The target is the ubiquitin-like domain of CIP73, a protein from Lotus japonicus. The binding site lies across its beta sheet and neighbouring loops, where hydrophobic side chains sit among mostly basic and polar ones. The binder is a helical miniprotein of 91 residues. All the structures and binding effects here come from computation, not experiment.

Target sequence: IEIKIKMLDSQTFTLRVDKQMPVPALKAQIESLTGVMSERQRLICQGKVLKDDQLLSAYHVEDGHTLHLVARHPDL

Starting binder: SLRRRLRRLKRRLYRAAMRFRREVEKAEEKGEEGLSEKAKEAIEEIVETLKELAELLGNDFLLELAEQYEKNREEIGEELYEVIMDIIANI

Computed backbone of the complex, before any changes:
Amino acid sequence: IEIKIKMLDSQTFTLRVDKQMPVPALKAQIESLTGVMSERQRLICQGKVLKDDQLLSAYHVEDGHTLHLVARHPDL
Amino acid sequence: SLRRRLRRLKRRLYRAAMRFRREVEKAEEKGEEGLSEKAKEAIEEIVETLKELAELLGNDFLLELAEQYEKNREEIGEELYEVIMDIIANI
């Protein structure tokens, strides 16, 4: 399936993913493309934060869906 | 000014997120399930403030997120606080 990742600055990019892939594998793909460390990534689908112990299918991610990415910022 | 309005909205968003977190913690201490009325009120303020920020900044990411929380507010959990704090830090 093909999904879109939207970043807080409204930049959007497209990824081809497997619905059965673990969330950490998706975060690794995003890290490769963006440089945002996997552990800093907060991905949101339909108002829910994707958890690392789940598959994408647990969040009903479908072809053409947009996931929102917020990077954790180390505040002082 | 734009900078002053942004600062005010970020402070309002922060306060609403803190209230949400406090109400969730109170419910957990009492062993209660679901969102309290005060927690739901905090969510409504968060949603409204995100929409105002989206308009001020011309940012469709914030608008889309606010609409998702508004539509799915019965499924919102404690992670909302962390999302909001991350947003504040980045804007």

At the start, the binder's helix 3 runs past target K6, L8, I44 and H68, the following loop meets target K48, and helix 4 covers target R42 and V70. Each step modifies the current lead, initially this starting design.

## Step 1: D60S/E75N/G77E

With D60S/E75N/G77E, the binder is predicted to bind about as strongly as before. In helix 3, S60 hydrogen-bonds to target K6, whereas D60 forms a salt bridge there and also bonds to target S10. In the loop, N75 gives up a salt bridge to target K48 and E77 makes one, so moving the charge may even out. The lead is unchanged.

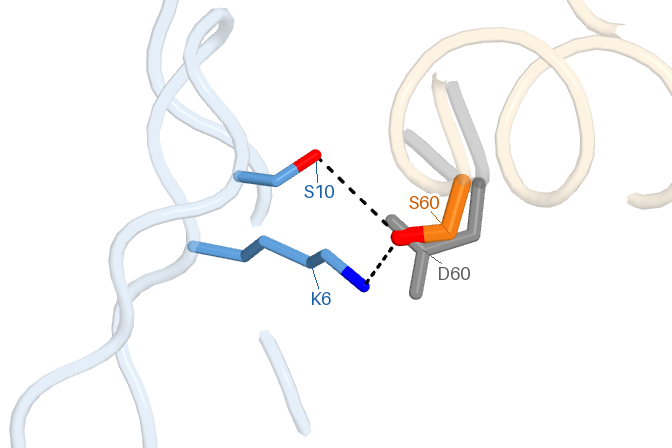
D60S beside target K6 and S10, with the old side chain gray, the new one orange and target residues blue. The close-ups each come from a single predicted structure, whose polar contacts are dashed; the text goes by what most predictions agree on, which may be fewer bonds.

## Step 2: D60S/G77E

The D60S/G77E form performs on a par with the current lead in the model. S60 again bonds to target K6. With the binder's E75 still present, E77 only grazes target K48 and K51, and the extra acid brings no evident gain.

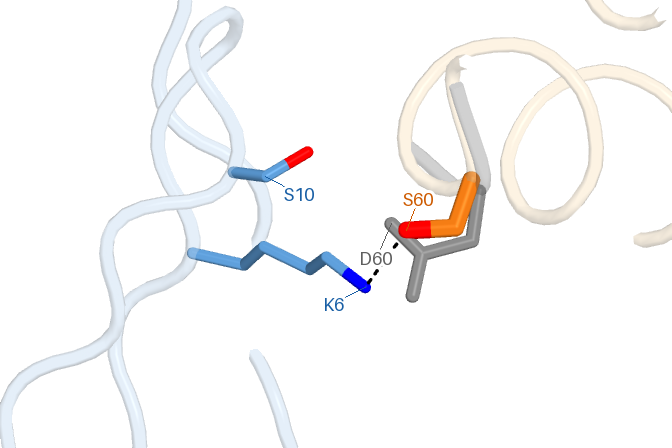
D60S with target K6 and S10.

## Step 3: E75N/E82D

On this prediction, E75N/E82D makes little difference to binding. The loop's salt bridge to target K48 goes, as does the one from position 82 in helix 4 to target R42. Both look dispensable, perhaps because exposed ion pairs compete with water.

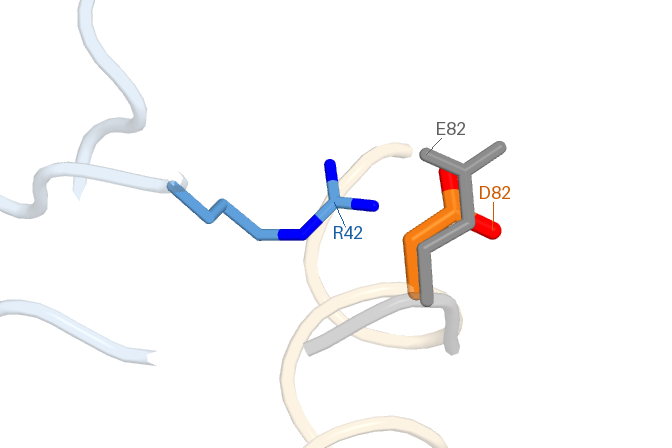
E82D with target R42.

## Step 4: V83S/N90E

For predicted binding, V83S/N90E is roughly neutral. In helix 4, serine largely gives up valine's packing on target R42 and I44. E90 stays against target L8 but loses the hydrogen bond to the target's A71 backbone. New contacts, including binder L62 on target L8, may compensate.

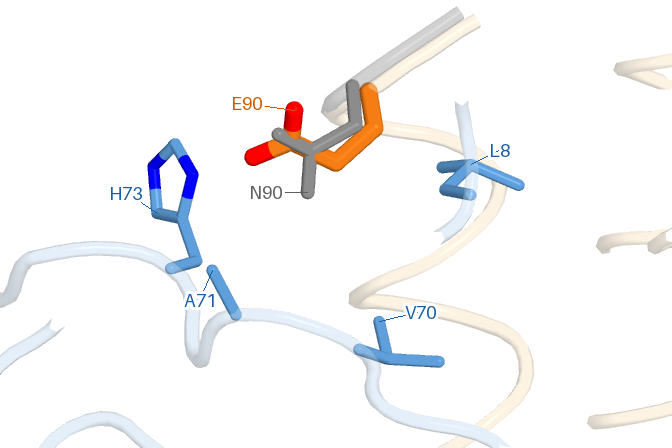
N90E with target L8, V70, A71 and H73.

## Step 5: F61P/E82Y/D86Q

Against the current lead, F61P/E82Y/D86Q likely loses on binding by a wide margin. F61 in helix 3 spans target K6, M7, L8, H68, L69 and V70. Proline keeps only M7 packing and a backbone bond to H68, and may distort the helix. Y82 and Q86 also remove both salt bridges to target R42, so the blame cannot be pinned on one change.

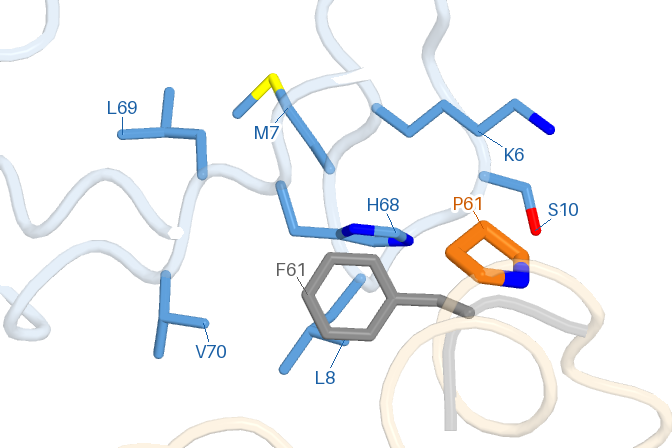
F61P with target K6, M7, L8, H68, L69 and V70.

## Step 6: F61M/E79Y

F61M/E79Y yields a binder expected to grip less firmly than the current lead. Methionine covers much of phenylalanine's patch but misses target L69 and V70, suggesting that a flexible chain fills it less well than a ring. In helix 4, Y79 keeps target V49 and adds K51, without rescuing the pair.

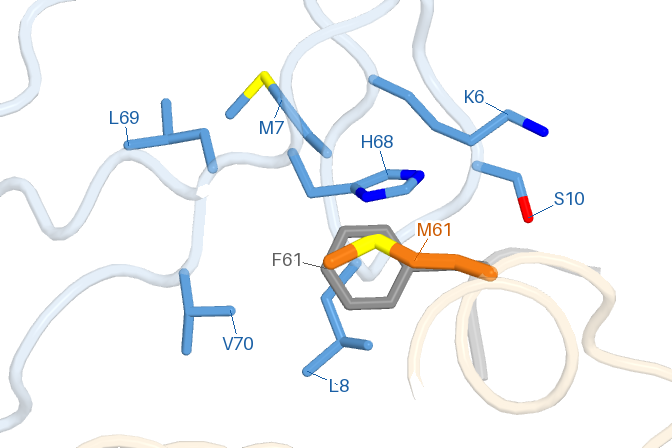
F61M with target K6, M7, L8, H68, L69 and V70.

## Step 7: F61H/E64D/E82Q

If the binder carries F61H/E64D/E82Q, it should bind about as strongly, going by the prediction. H61 shifts toward target S10, Q11 and T12, hydrogen-bonding to T12 and the M7 backbone, which may repay the lost hydrophobic packing. D64 preserves glutamate's salt bridge to target K6 and hydrogen bond to H68. Q82 hardly reaches target R42. The starting design remains the lead.

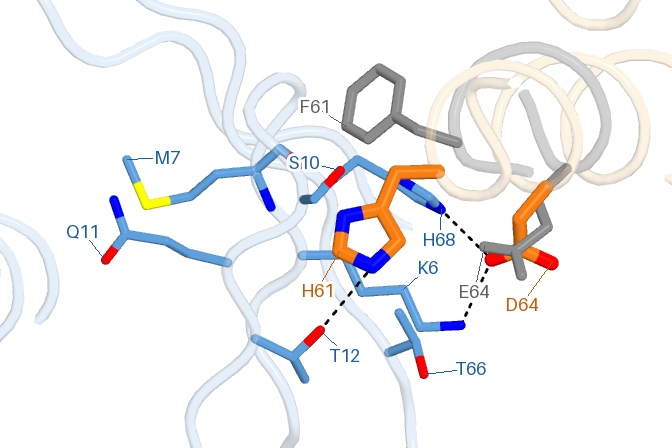
F61H and E64D with target K6, M7, S10, Q11, T12 and H68.

## Step 8: E64Y/Y69W

The E64Y/Y69W form is predicted to perform worse than the current lead. Y64 rests on target Q46 and H68 but lacks the acid's polar bonds, and binder D60 also lets go of target K6. Leaving that lysine without its acidic partners probably outweighs the new hydrogen bond from W69 to the target's G47 backbone.

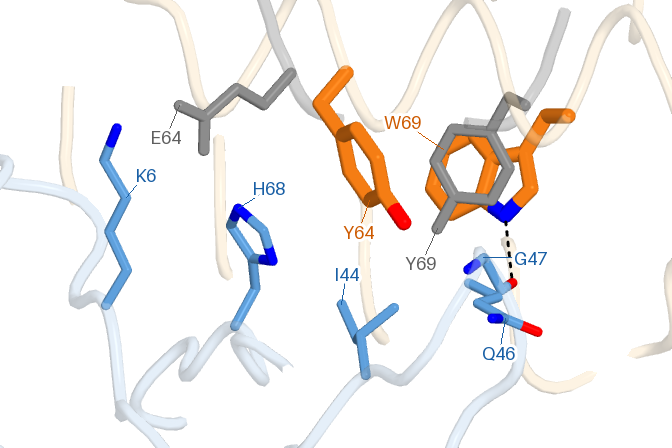
E64Y and Y69W with target K6, I44, Q46, G47 and H68.

## Step 9: F61V/Q68R/A89E

On this prediction, F61V/Q68R/A89E weakens binding. The short valine no longer reaches target H68, L69 or V70. R68 loses glutamine's bond to the target's G47 backbone and brings positive charge to a basic surface, while E89 touches target H73 as alanine does. Poorer coverage at 61 is a plausible cause.

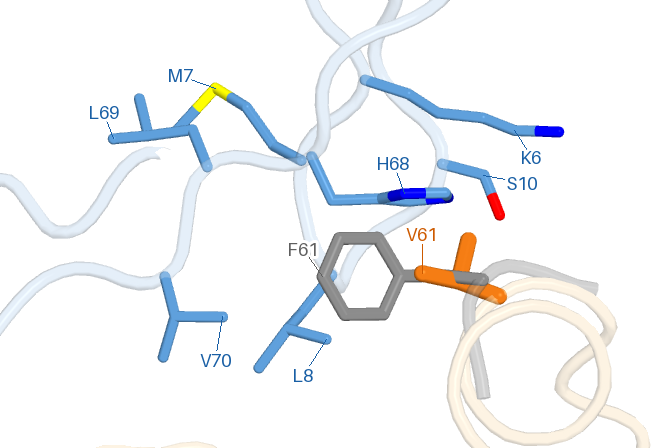
F61V with target K6, L8, S10, H68, L69 and V70.

## Step 10: Q68V/N90Q

For modelled binding, Q68V/N90Q is beneficial. V68 in helix 3 drops the bond to target G47 but still packs on Q46, and nearby the binder gains packing from E64 on target H68 and Y69 on target I44. The longer Q90 keeps target L8 and the A71 backbone bond while reaching H73. Either change could account for the apparently closer fit, and both carry forward in the new lead.

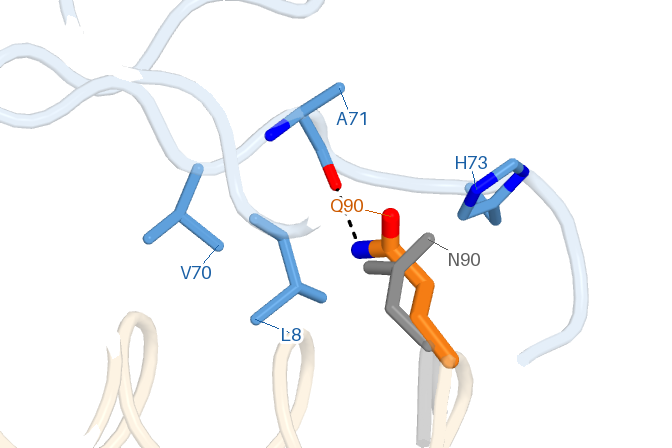
N90Q with target L8, V70, A71 and H73.

## Step 11: F61W/E64P/L65A

Against the current lead, F61W/E64P/L65A likely loses heavily on binding. The model cannot place this binder reliably, so there are no new contacts to read. A bulkier ring at 61, a proline inside helix 3 and removal of the leucine covering target I44 and H68 could each contribute.

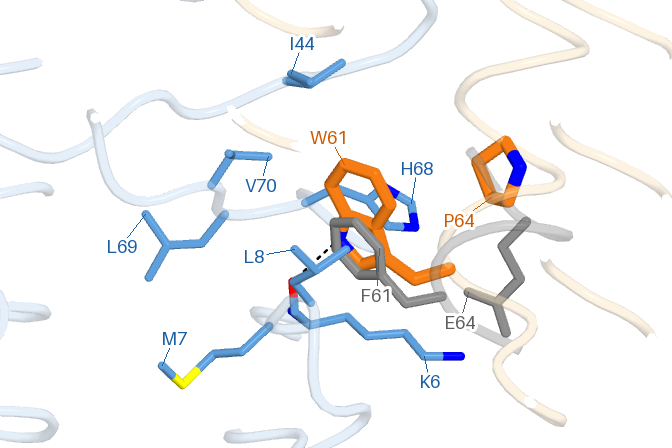
F61W and E64P with target K6, L8, I44, H68 and V70.

## Step 12: D60Q/E75A/V83W

D60Q/E75A/V83W yields a binder predicted to grip far less firmly. Q60 and A75 give up salt bridges to target K6 and K48, though similar losses are tolerated in step 1. W83 packs on target R42 and I44 while binder Y69 comes off I44, so the large ring may be crowding the interface.

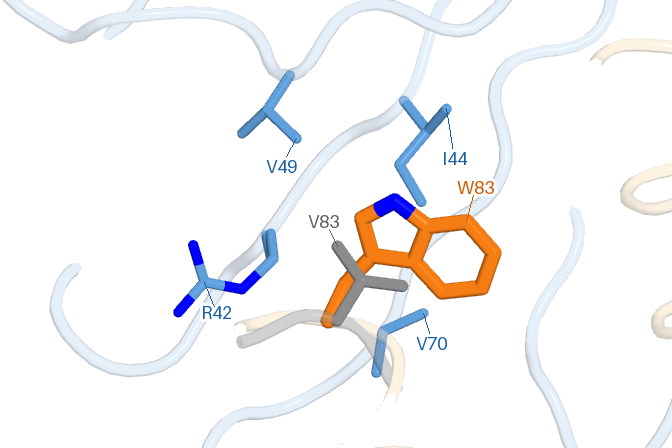
V83W with target R42, I44, V49 and V70.

## Step 13: E64F/I87V

With E64F/I87V, the binder is expected to bind much less strongly. F64 touches target K6 but cannot form a salt bridge, and it loses H68. V87 in helix 4 still meets target V70, yet binder L65 and Y69 both leave target I44. As in step 8, an aromatic residue seems a poor substitute for the acid at 64.

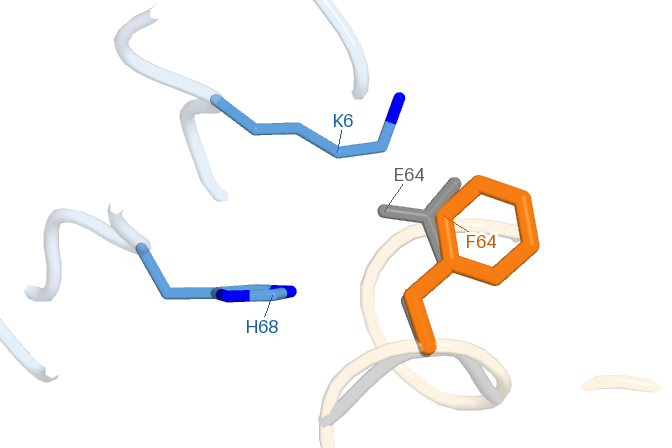
E64F with target K6 and H68.

## Step 14: E75N/G77E/E82D

The E75N/G77E/E82D form outperforms the current lead in the model. N75 trades the salt bridge to target K48 for a hydrogen bond to the Q46 backbone, and both it and E77 pack on K48. D82 stays against target R42 without its bridge. These changes all appear in earlier ties, so the gain may depend on their combination or on Q68V/N90Q. All three join the lead.

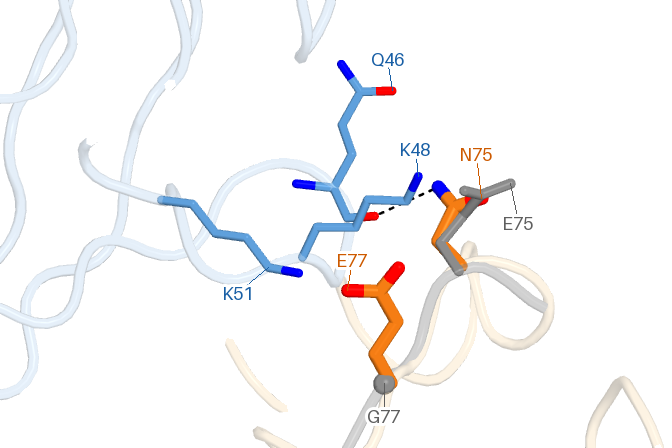
E75N and G77E with target Q46, K48 and K51.

## Step 15: N59M/L65W/V83T

On this prediction, N59M/L65W/V83T makes binding much weaker. M59, just before helix 3, replaces a hydrogen bond to the target's L8 backbone with packing. T83 turns from target I44 to R42. W65 retains target I44 and H68, but binder F61, E64 and Y69 each lose some packing, suggesting that its bulk displaces the helix.

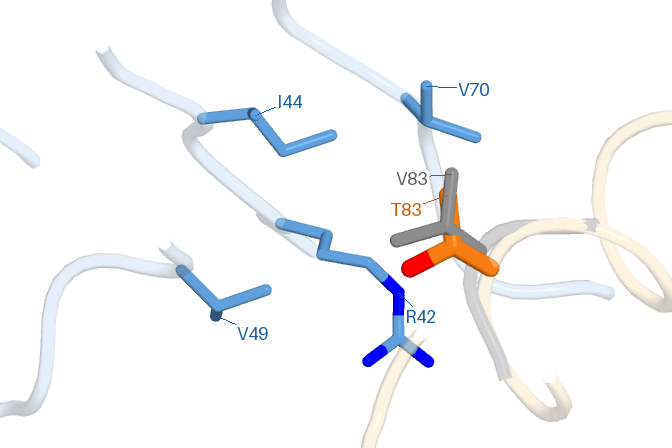
V83T with target R42, I44, V49 and V70.

## Step 16: E29R/D60S

For computed binding, E29R/D60S is of little consequence. Position 29, in helix 1, makes no lasting target contact with either side chain. S60 hydrogen-bonds to target K6 and S10, apparently standing in well for aspartate. Neither change is kept.

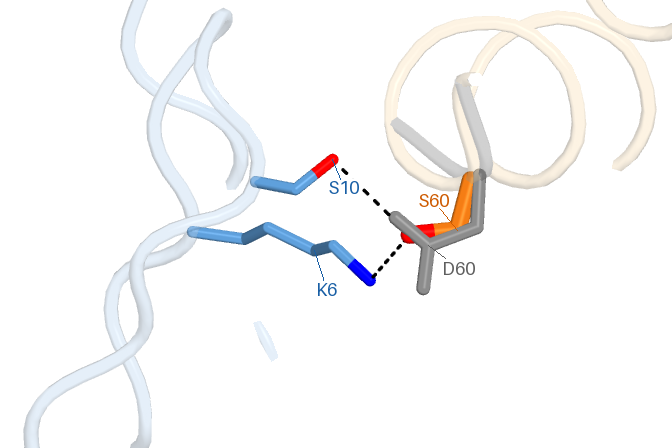
D60S with target K6 and S10.

## Step 17: L62F/L65E/D86E

Against the current lead, L62F/L65E/D86E is likely to bind far worse. F62 packs more fully on target L8, and E86 keeps the salt bridge to target R42 while swapping R72 for V70. E65 bonds to target H68 but abandons I44. Putting a charge where leucine covers a hydrophobic surface is the likeliest cost, though it is not tested alone.

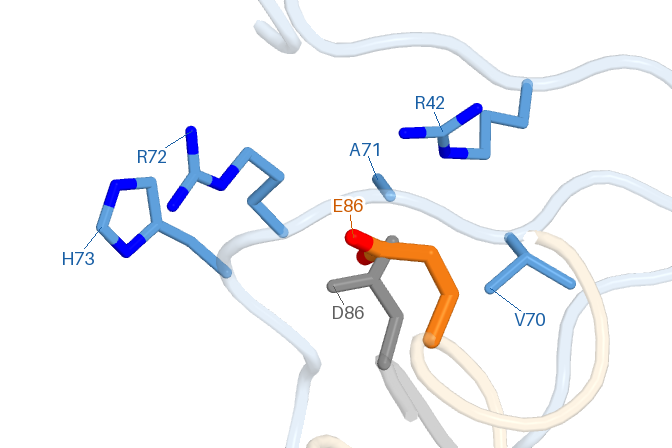
D86E with target R42, V70, A71, R72 and H73.

## Step 18: F61L/I91H

F61L/I91H yields a much looser predicted grip than the current lead. Leucine keeps target K6 and L8 and picks up S10, but loses M7, H68, L69 and V70. The terminal H91 gives up only a faint contact with target L8, so the missing ring at 61 is the stronger suspect.

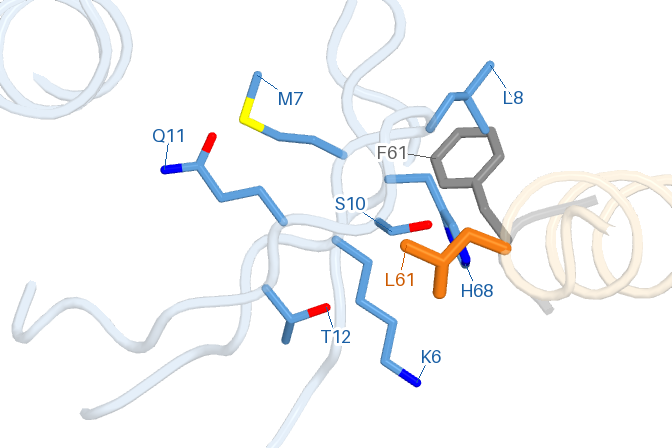
F61L with target K6, M7, L8, S10 and H68.

## Step 19: V68D/N75D/Q90N

With V68D/N75D/Q90N, the binder is predicted to bind less strongly. D68 only brushes target Q46, D75 loses the bond to that residue's backbone, and N90 no longer reaches target H73. Binder Y69 also leaves target I44. Much of the contact gained in steps 10 and 14 is undone, which probably explains the drop.

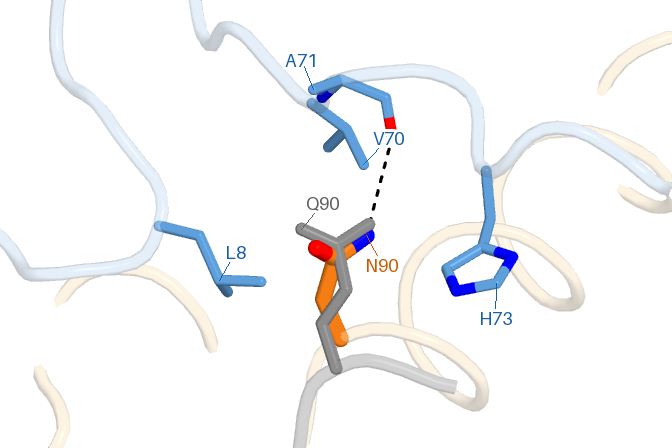
Q90N with target L8, V70, A71 and H73.

## What the target wants

The best design is the lead from step 14, carrying Q68V/E75N/G77E/E82D/N90Q. It is predicted to bind far better than the start, with a confidently modelled interface.

Final binder: SLRRRLRRLKRRLYRAAMRFRREVEKAEEKGEEGLSEKAKEAIEEIVETLKELAELLGNDFLLELAEVYEKNRENIEEELYDVIMDIIAQI

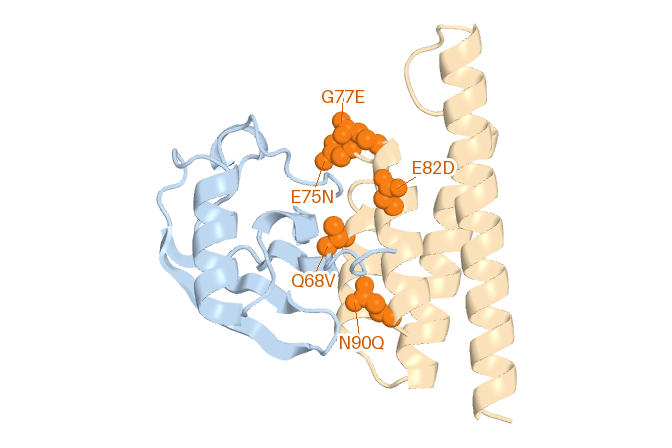
The final complex, with the target pale blue, the binder pale orange and side chains that differ from the start shown as orange spheres.

The predictions favor a well-fitted hydrophobic centre: binder F61 across target L8, H68, L69 and V70, binder L65, Y69 and V83 on target I44, and binder I87 on target V70. Position 61 seems to want a modest ring, since only histidine, with its own hydrogen bonds, appears in a variant that holds level. Around this centre, they favor an acid at 64 for target K6 and H68, and keeping D86 against target R42. Position 60 accepts aspartate or serine.

At the edges, fit appears to matter more than salt bridges. The favored binder has V68 and N75 against target Q46, E77 on K48, D82 on R42, and Q90 reaching A71 and H73.

Because the changes come in groups, individual preferences remain inferences. Still, the predictions argue against proline in helix 3, aliphatic replacements at 61, aromatics at 64, tryptophan at 65 or 83, and a charge at 65.